Fitting a nanobody to the helical surface of FliS

A binder for the flagellar protein FliS from Planctomycetota faced a problem of mixed chemistry. The site's helices exposed valine, leucine and methionine side chains among histidines, glutamines and aspartates. Covering the nonpolar groups could pay, but burying their polar neighbors without partners could be costly.

Target sequence: MEPLKQYQRRKFDSGLTRIEILLKLYDRLIGDLEMCRDAQREKNDSLLVKHQLDTHKAMTAILSGLRPEENEIAFNIARLLHFIMQKIDQDDYEPAIKIANSIQSGFRQIADQAIEMEHNGEIEPLPMTDSYESVG

Starting nanobody: EVQLVESGGGLVQTGGSLRLSCTASGSLSSFSIMGWYRQVPGTQYELVAGINSKRNTAYEDSVKGRFTISRDNAKNTLYLQMNSLKPEDTGMYYCAGLQYYYVTSSWGQGTQVTVSS

The two are predicted to dock like this:
């Protein structure tokens, strides 16, 4: 039995696109990492442990939405998330925050286009161009 | 793949004590952070206590001062000493080990704690 997998499913606004949901998840991850850094600096051991657990939850949620086997971009993002966790293991939060921000910035740069493409039916969990264009 | 097995649960009267154990099939050092969670049927899982690799600890407010999490690396065992037990502590208790490297978690099957009036 895996109790935490049940919690991974979060209720999102049904009107949000895939990229908007992803940007919110990275907001959560970045915030959790910043809280770890701040708790460490303040020597607040109890808050550090709690924020480390929250960081793992955020990473799990992000990874559960990736399909690294389906495209090279998802695979490369998974590798970058891997590096973030290596830095967290080393209690080295500043590089983890920088990498997480870099990933989110990349998604933000394409967000308007991705939102438009999803609204036009050009994007779904896997890119399926012809069948959805002929329907819609 | 490290497996975790909980033990030490049971029926105990209010004010009593129990010591939960969580034994790993591999090294506890493979986990970046470990914790005990509990669930009362119909509710969400809640963190009871957590401990990281540097032995920093955190506790749910309702158990502070009554519960102590600890680890014995030589025995590959995580402990939860539960004192001054109350009926509201009743639930299924799960041991969890979290690894950051692969963003994975290992969970035991749980051990029931029942605190009677």
């Amino acid at each position: 039995m895996e109790p935490l997998k049940q919690y991974q499913r979060r209720k999102f606004d049904s009107g949000l696109t895939r990229i908007e949901i992803l940007l919110k998840l990275y907001d959560r991850l970045i915030g959790d990492l910043e809280m770890c850094r701040d708790a460490q600096r303040e020597k607040n051991d109890s808050l550090l442990v709690k924020h480390q657990l929250d960081t793992h939850k955020a990473m799990t949620a992000i990874l559960s939405g990736l399909r690294p086997e389906e495209n090279e971009i998802a695979f490369n993002i998974a590798r970058l998330l891997h590096f973030i966790m290596q830095k967290i293991d080393q209690d080295d939060y500043e590089p983890a925050i920088k990498i997480a921000n870099s990933i989110q910035s990349g998604f933000r740069q394409i967000a308007d286009q991705a939102i438009e493409m999803e609204h036009n039916g050009e994007i779904e969990p896997l890119p399926m161009t012809d069948s959805y264009e002929s329907v819609g | 793949e490290v497996q975790l097995v909980e033990s030490g649960g049971g029926l105990v009267q209010t004010g009593g004590s129990l010591r939960l154990s969580c034994t790993a099939s591999g090294s506890l050092s493979s986990f970046s952070i470990m914790g005990w969670y509990r669930q009362v049927p119909g509710t969400q899982y809640e963190l009871v206590a957590g401990i990281n690799s540097k032995r920093n600890t955190a506790y749910e407010d309702s158990v502070k001062g009554r519960f102590t999490i600890s680890r014995d690396n030589a025995k590959n065992t995580l402990y939860l000493q539960m004192n001054s037990l109350k009926p509201e502590d009743t639930g299924m208790y799960y041991c969890a080990g979290l690894q950051y490297y692969y963003v994975t978690s290992s969970w035991g099957q749980g051990t029931q704690v029942t605190v009677s009036s």

Residues are numbered sequentially along each chain, not by an antibody scheme. All structures and outcomes came from computation, and none was measured. Each round applied substitutions to the running best, initially the starting nanobody, and was compared with it.

Round 1 changed Ile33 to Asp, Lys54 to Leu, Gln99 to Phe and Tyr102 to Lys. Predicted affinity fell sharply, and no reliable pose emerged. Ile33, in CDR1, had rested on target Val49 and Leu53, while Lys54, in CDR2, had formed a salt bridge with target Asp91. Putting charge on a nonpolar patch and removing it from an ion pair were both plausible causes.

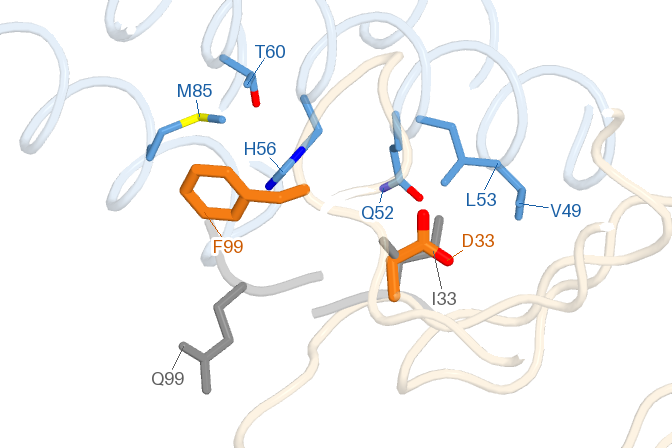
Ile33 to Asp and Gln99 to Phe on the earlier pose near target Val49, Leu53 and His56, with old side chains gray, new ones orange and target residues blue. The close-ups each come from a single predicted structure, whose polar contacts are dashed; some don't hold up in repeat predictions, and the text doesn't count them.

Round 2, Val103 to Thr with Ser105 to Ala, gave a poorer predicted binder. Val103, in CDR3, had nestled among target Met59, Thr60, Leu63 and Met85. Threonine, similar in shape but polar, lay against target Pro68 instead, while Ala105 met Thr60. The hydrogen bond from binder Ser32 to target Asp89 also disappeared, suggesting that the whole nanobody had shifted.

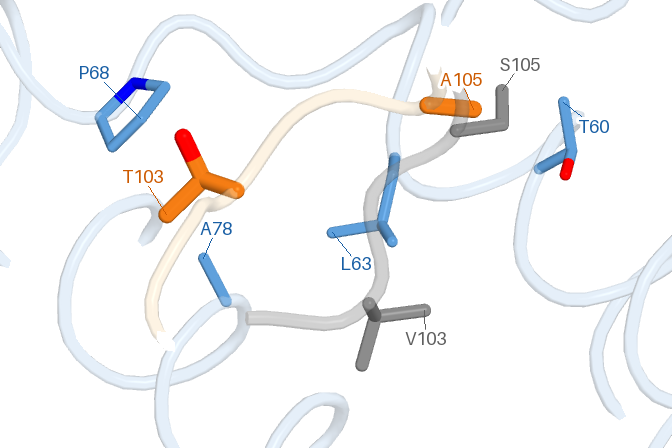
Val103 to Thr and Ser105 to Ala near target Thr60, Leu63 and Pro68, with the old binder overlaid on the new pose.

In round 3, Ser32 to Leu and Asn56 to Val lowered predicted affinity steeply. Ser32 had hydrogen-bonded to target Asp89, and Asn56, in CDR2, had lain against target Asp45. Neither new side chain could donate a hydrogen bond, though without a credible pose their effects could not be separated.

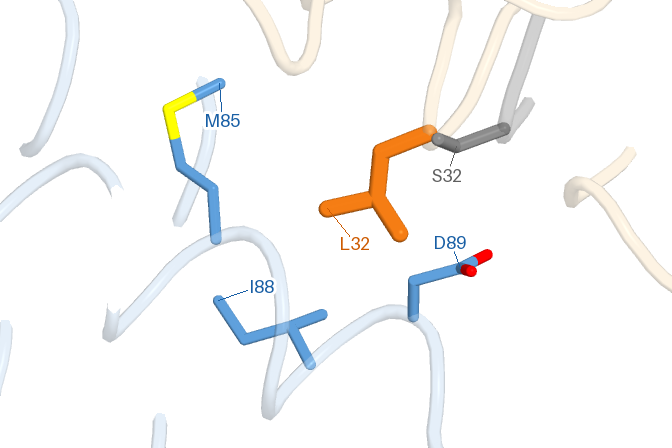
Ser32 to Leu beside target Met85, Ile88 and Asp89.

Round 4 combined Tyr59 to Gly with Tyr100 to Asp, and predicted affinity fell. No dependable pose was found. Tyr59 had been peripheral, but Tyr100, in CDR3, had covered target His56, Ile88 and Asp89 and hydrogen-bonded to the backbone of Gln52. Aspartate gave up that broad surface and probably brought like charges together at Asp89.

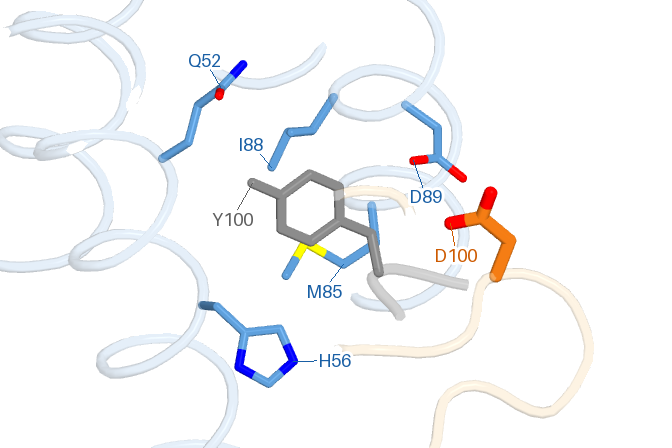
Tyr100 to Asp on the earlier pose among target Gln52, His56, Ile88 and Asp89.

With Ala58 to Leu and Tyr102 to Thr, round 5 produced a better predicted binder. Leu58, in CDR2, met target Ser46, Val49 and Lys50, as alanine had, but probably filled the space more fully. Thr102 only grazed the target, and binder Asn56 gained a hydrogen bond to target Asp45. Both substitutions entered the running best.

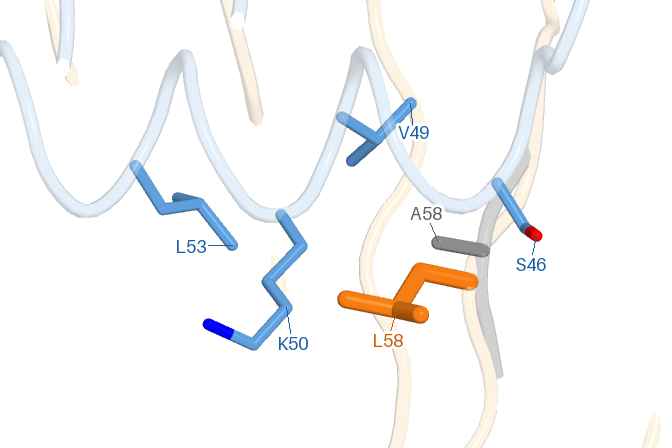
Ala58 to Leu against target Ser46, Val49 and Lys50.

Round 6 introduced Ser32 to Tyr, Asn56 to Ile, Thr57 to Ile and Tyr101 to Arg. The result was a much poorer predicted binder with no trustworthy pose. Ser32 and Asn56 had hydrogen-bonded to target Asp89 and Asp45, respectively, and Tyr101 had leaned on target Gln86. A ring may have crowded the space serine occupied, but no single cause could be isolated.

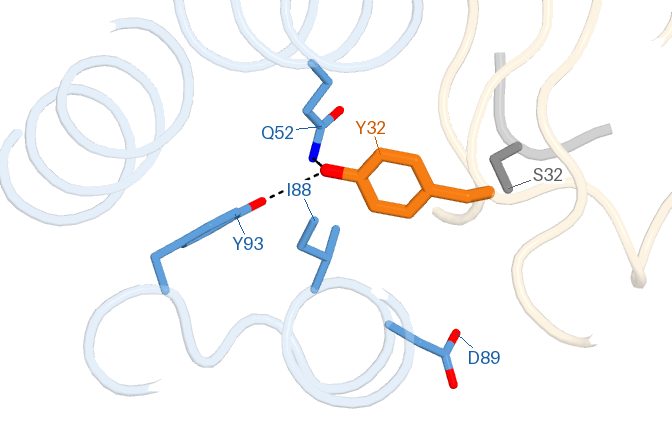
Ser32 to Tyr near target Gln52, Ile88, Asp89 and Tyr93.

Round 7 changed Ser32 to Ile and Ser105 to Arg, and predicted affinity declined. Ile32 touched target Met85 and Asp89 but could not keep serine's hydrogen bond. Arg105 gained one to target His56, while binder Gln99 lost its backbone bond to that histidine and Tyr100 lost its hold on target Gln52. The new contacts apparently did not repay those losses.

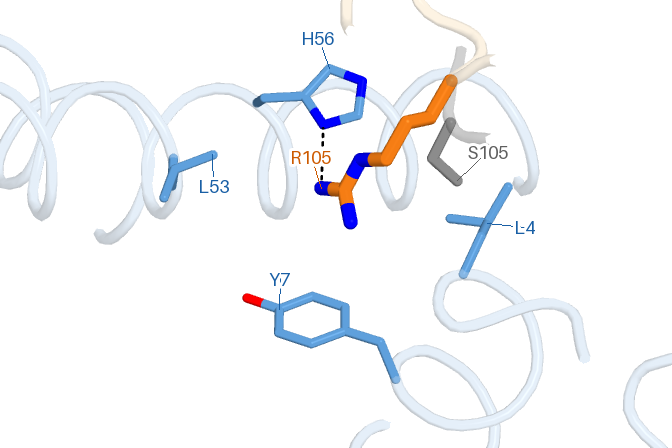
Ser105 to Arg near target Leu4, Tyr7, Leu53 and His56.

Round 8, Ser32 to Asn with Tyr101 to Thr, left predicted affinity essentially unchanged. Asparagine, another small donor, preserved the hydrogen bond to target Asp89. Thr101 lay against Asp89 rather than Gln86, suggesting that a ring was dispensable at this CDR3 position. Neither substitution was kept.

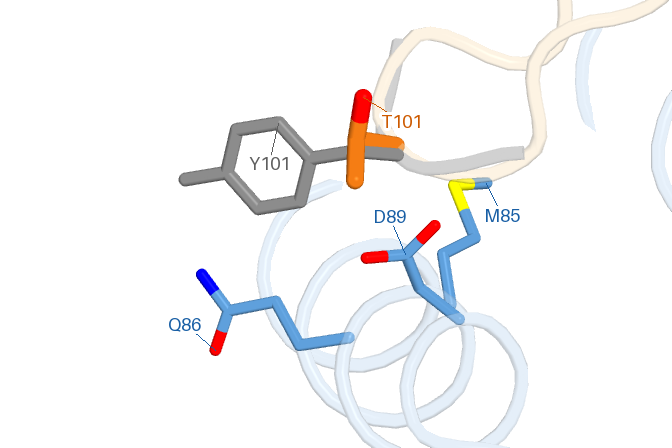
Tyr101 to Thr beside target Met85, Gln86 and Asp89.

In round 9, Val103 to Asp and Ser105 to Leu sent predicted affinity far down, leaving no convincing pose. Ser105 had only skirted the target, so suspicion fell mainly on position 103. A carboxylate among target Met59, Leu63 and Met85 would have to shed water with no opposite charge to compensate.

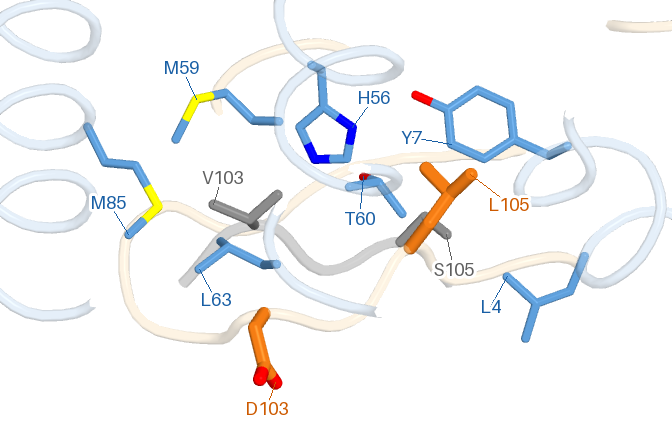
Val103 to Asp and Ser105 to Leu on the earlier pose near target His56, Met59, Leu63 and Met85.

Round 10 changed Leu98 to Val and Tyr100 to Phe, and predicted affinity rose. Val98, in CDR3, stayed against target His56. Phe100 gave up the hydrogen bond to the target's Gln52 backbone but kept the ring's packing and added Met85, so the ring seemed to matter more than its hydroxyl. Framework contacts with the target's N-terminus also dropped away. The pair joined the running best.

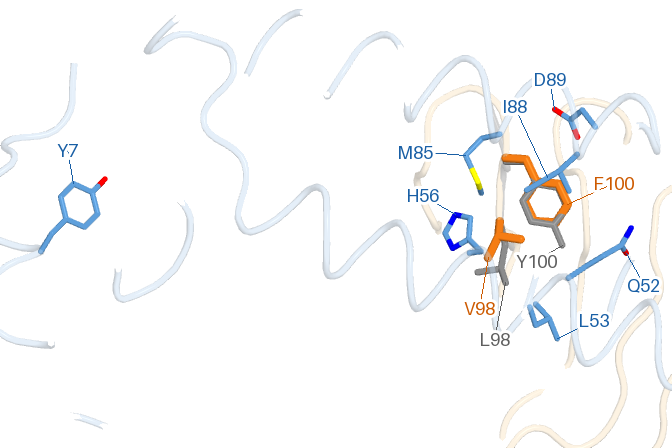
Leu98 to Val and Tyr100 to Phe near target Gln52, His56, Met85, Ile88 and Asp89.

Round 11 brought Gly50 to Tyr, Asn52 to Gln, Val103 to Thr and Thr104 to Gly. Predicted affinity dropped greatly, and the pose became uncertain. In CDR2, Gly50 had sat at the edge of target Val49, perhaps with little room, and Asn52 had hydrogen-bonded to target Gln52. Thr103 again offered a hydroxyl to a largely nonpolar patch, while glycine may have loosened the backbone that bonded to target His56.

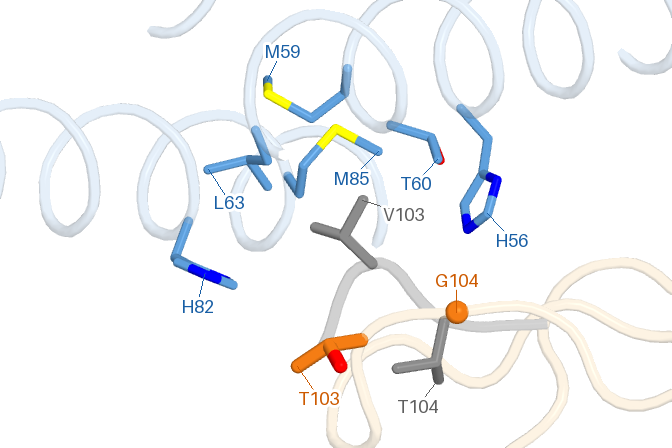
Val103 to Thr and Thr104 to Gly on the earlier pose near target His56, Met59, Leu63 and Met85.

Ile33 to Phe and Thr102 to Ser, in round 12, made a far poorer predicted binder that could not be placed reliably. Thr102 had hardly met the target, whereas Ile33 had fitted against target Val49, Gln52 and Leu53. Phenylalanine retained the nonpolar character, so its bulk was the likelier difficulty.

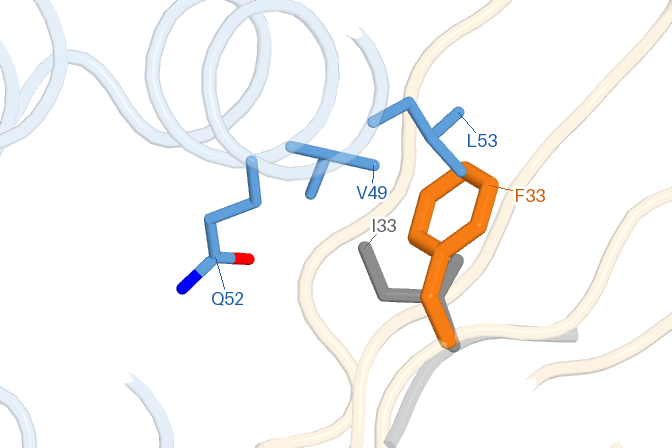
Ile33 to Phe on the earlier pose against target Val49, Gln52 and Leu53.

Round 13 paired Gly50 to Tyr with Asn56 to Leu, and predicted affinity fell heavily, again without a credible pose. Leucine could not preserve the hydrogen bond to target Asp45. Tyr50, however, was shared with round 11, and a large ring replacing glycine beside target Val49 could well have held the surfaces apart.

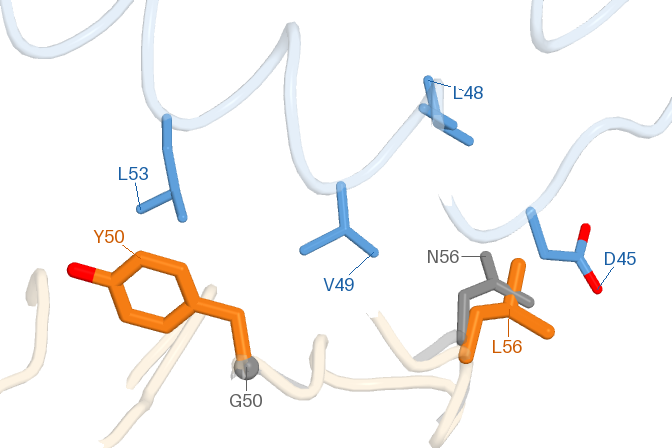
Gly50 to Tyr and Asn56 to Leu on the earlier pose near target Asp45, Val49 and Leu53.

Round 14 changed Asn52 to His, Leu58 to Thr, Gln99 to Leu and Thr104 to Gln. This was a much poorer predicted binder. His52 still touched target Val49 but lacked the hydrogen bond to Gln52. Positions 99 and 104 kept their bonds to target His56, which required only backbone atoms. Thr58 bonded to the target's Ser46 backbone and binder Arg55 paired with Asp45, but these gains apparently failed to offset losses that included the links to target Asp89 and Asp91.

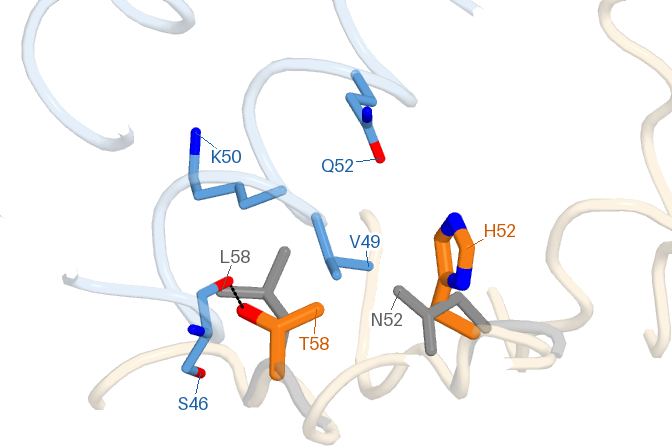
Asn52 to His and Leu58 to Thr near target Ser46, Val49, Lys50 and Gln52, with the old binder overlaid on the new pose.

In round 15, Ser32 to Tyr, Ile33 to Gln, Leu58 to Gln and Phe100 to Leu cut predicted affinity severely. No reliable pose remained. The glutamines put polar amides where hydrocarbon had covered target Val49, Leu100 removed the ring from target His56 and Ile88, and Tyr32 replaced the small partner of Asp89. Any of these could have contributed.

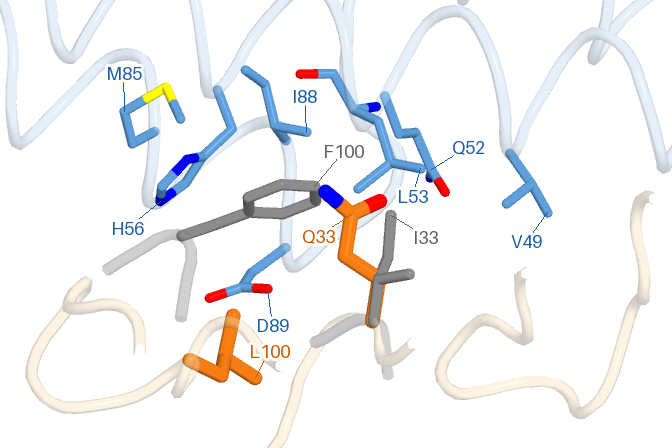
Ile33 to Gln and Phe100 to Leu on the earlier pose near target Val49, Leu53, His56 and Ile88.

Round 16, Thr57 to Val with Phe100 to Trp, lowered predicted affinity. Position 57 remained marginal. Trp100 reached target Thr55 but left Met85, and neighboring binder Tyr101 lost its contacts with target His82 and Gln86. The larger ring seemed to have nudged CDR3 out of place.

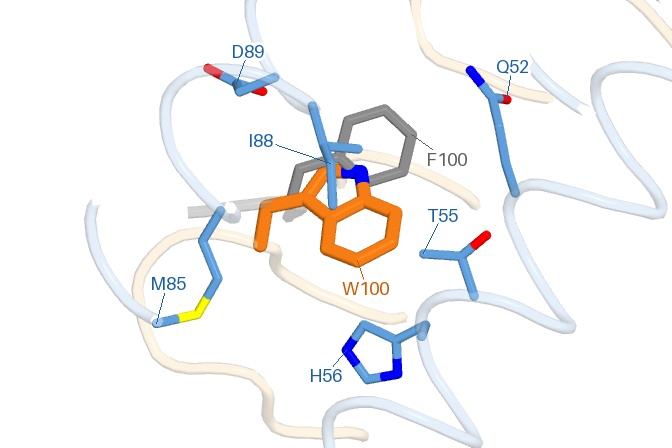
Phe100 to Trp among target Gln52, Thr55, His56, Met85 and Ile88.

Round 17 changed Leu58 to Tyr and Val103 to Leu, yielding a far poorer predicted binder. Tyr58 kept leucine's partners, and Leu103 still met target Met59, Leu63 and Met85, though not Thr60. Yet binder Asn52 and Asn56 lost their hydrogen bonds to target Gln52 and Asp45. The added bulk may have disturbed the neighboring fit.

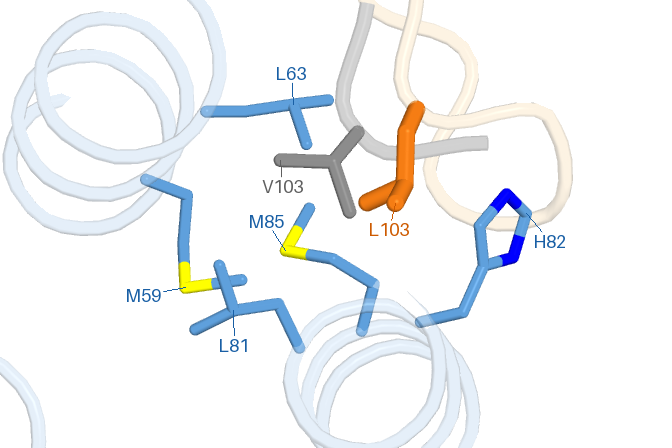
Val103 to Leu near target Met59, Leu63 and Met85, with the old binder overlaid on the new pose.

Round 18 combined Ile33 to Val, Asn56 to Leu, Tyr101 to Arg and Thr104 to Ser. Predicted affinity rose, and all four were kept. Val33 retained only target Leu53, Leu56 lay against Asp45 without a hydrogen bond, and Ser104 preserved the backbone bond to His56. Arg101 merely brushed target His82 and Asp89, giving up tyrosine's contacts. These changes did not explain the gain, although arginine's charge may have suited the nearby aspartate. Leu56 and Arg101 were evidently tolerable here, so their earlier partners became likelier causes of the losses in rounds 13 and 6.

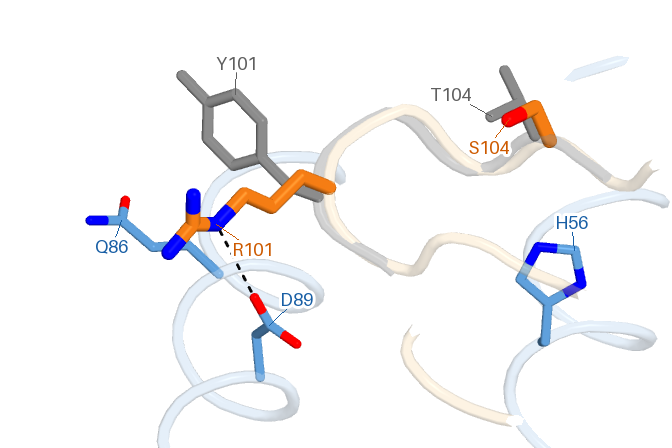
Tyr101 to Arg and Thr104 to Ser near target His56, Gln86 and Asp89.

The best design overall carried the substitutions of rounds 5, 10 and 18. It had a confidently modelled interface and was a far better predicted binder than the starting nanobody.

Final sequence: EVQLVESGGGLVQTGGSLRLSCTASGSLSSFSVMGWYRQVPGTQYELVAGINSKRLTLYEDSVKGRFTISRDNAKNTLYLQMNSLKPEDTGMYYCAGVQFRTVSSSWGQGTQVTVSS

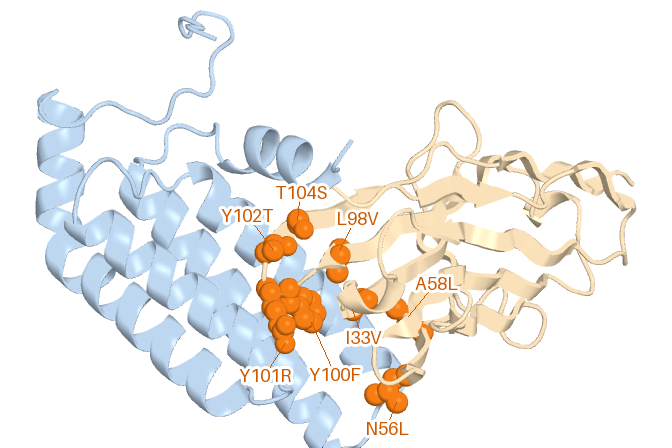
The final complex, with the target pale blue, the binder pale orange and side chains differing from the start shown as orange spheres.

Because substitutions always came in groups, the preferences at single positions remained inferences. The predictions favored closely sized nonpolar side chains on the binder: phenylalanine at 100 against target His56, Met85 and Ile88, valine at 103 against Met59, Leu63 and Met85, leucine at 58 over Val49, and valine or isoleucine at 33 on Leu53. Around these, they favored a small donor at binder position 32 for target Asp89, asparagine at 52 for Gln52, lysine at 54 for Asp91, and a CDR3 backbone bonded to His56 through positions 99 and 104. Binder positions 56, 101 and 102 allowed more variety. The predictions argued against charged or polar side chains on the nonpolar patches, rings at 32, 33, 50 or 58, and anything larger than the existing fit at 100 and 103.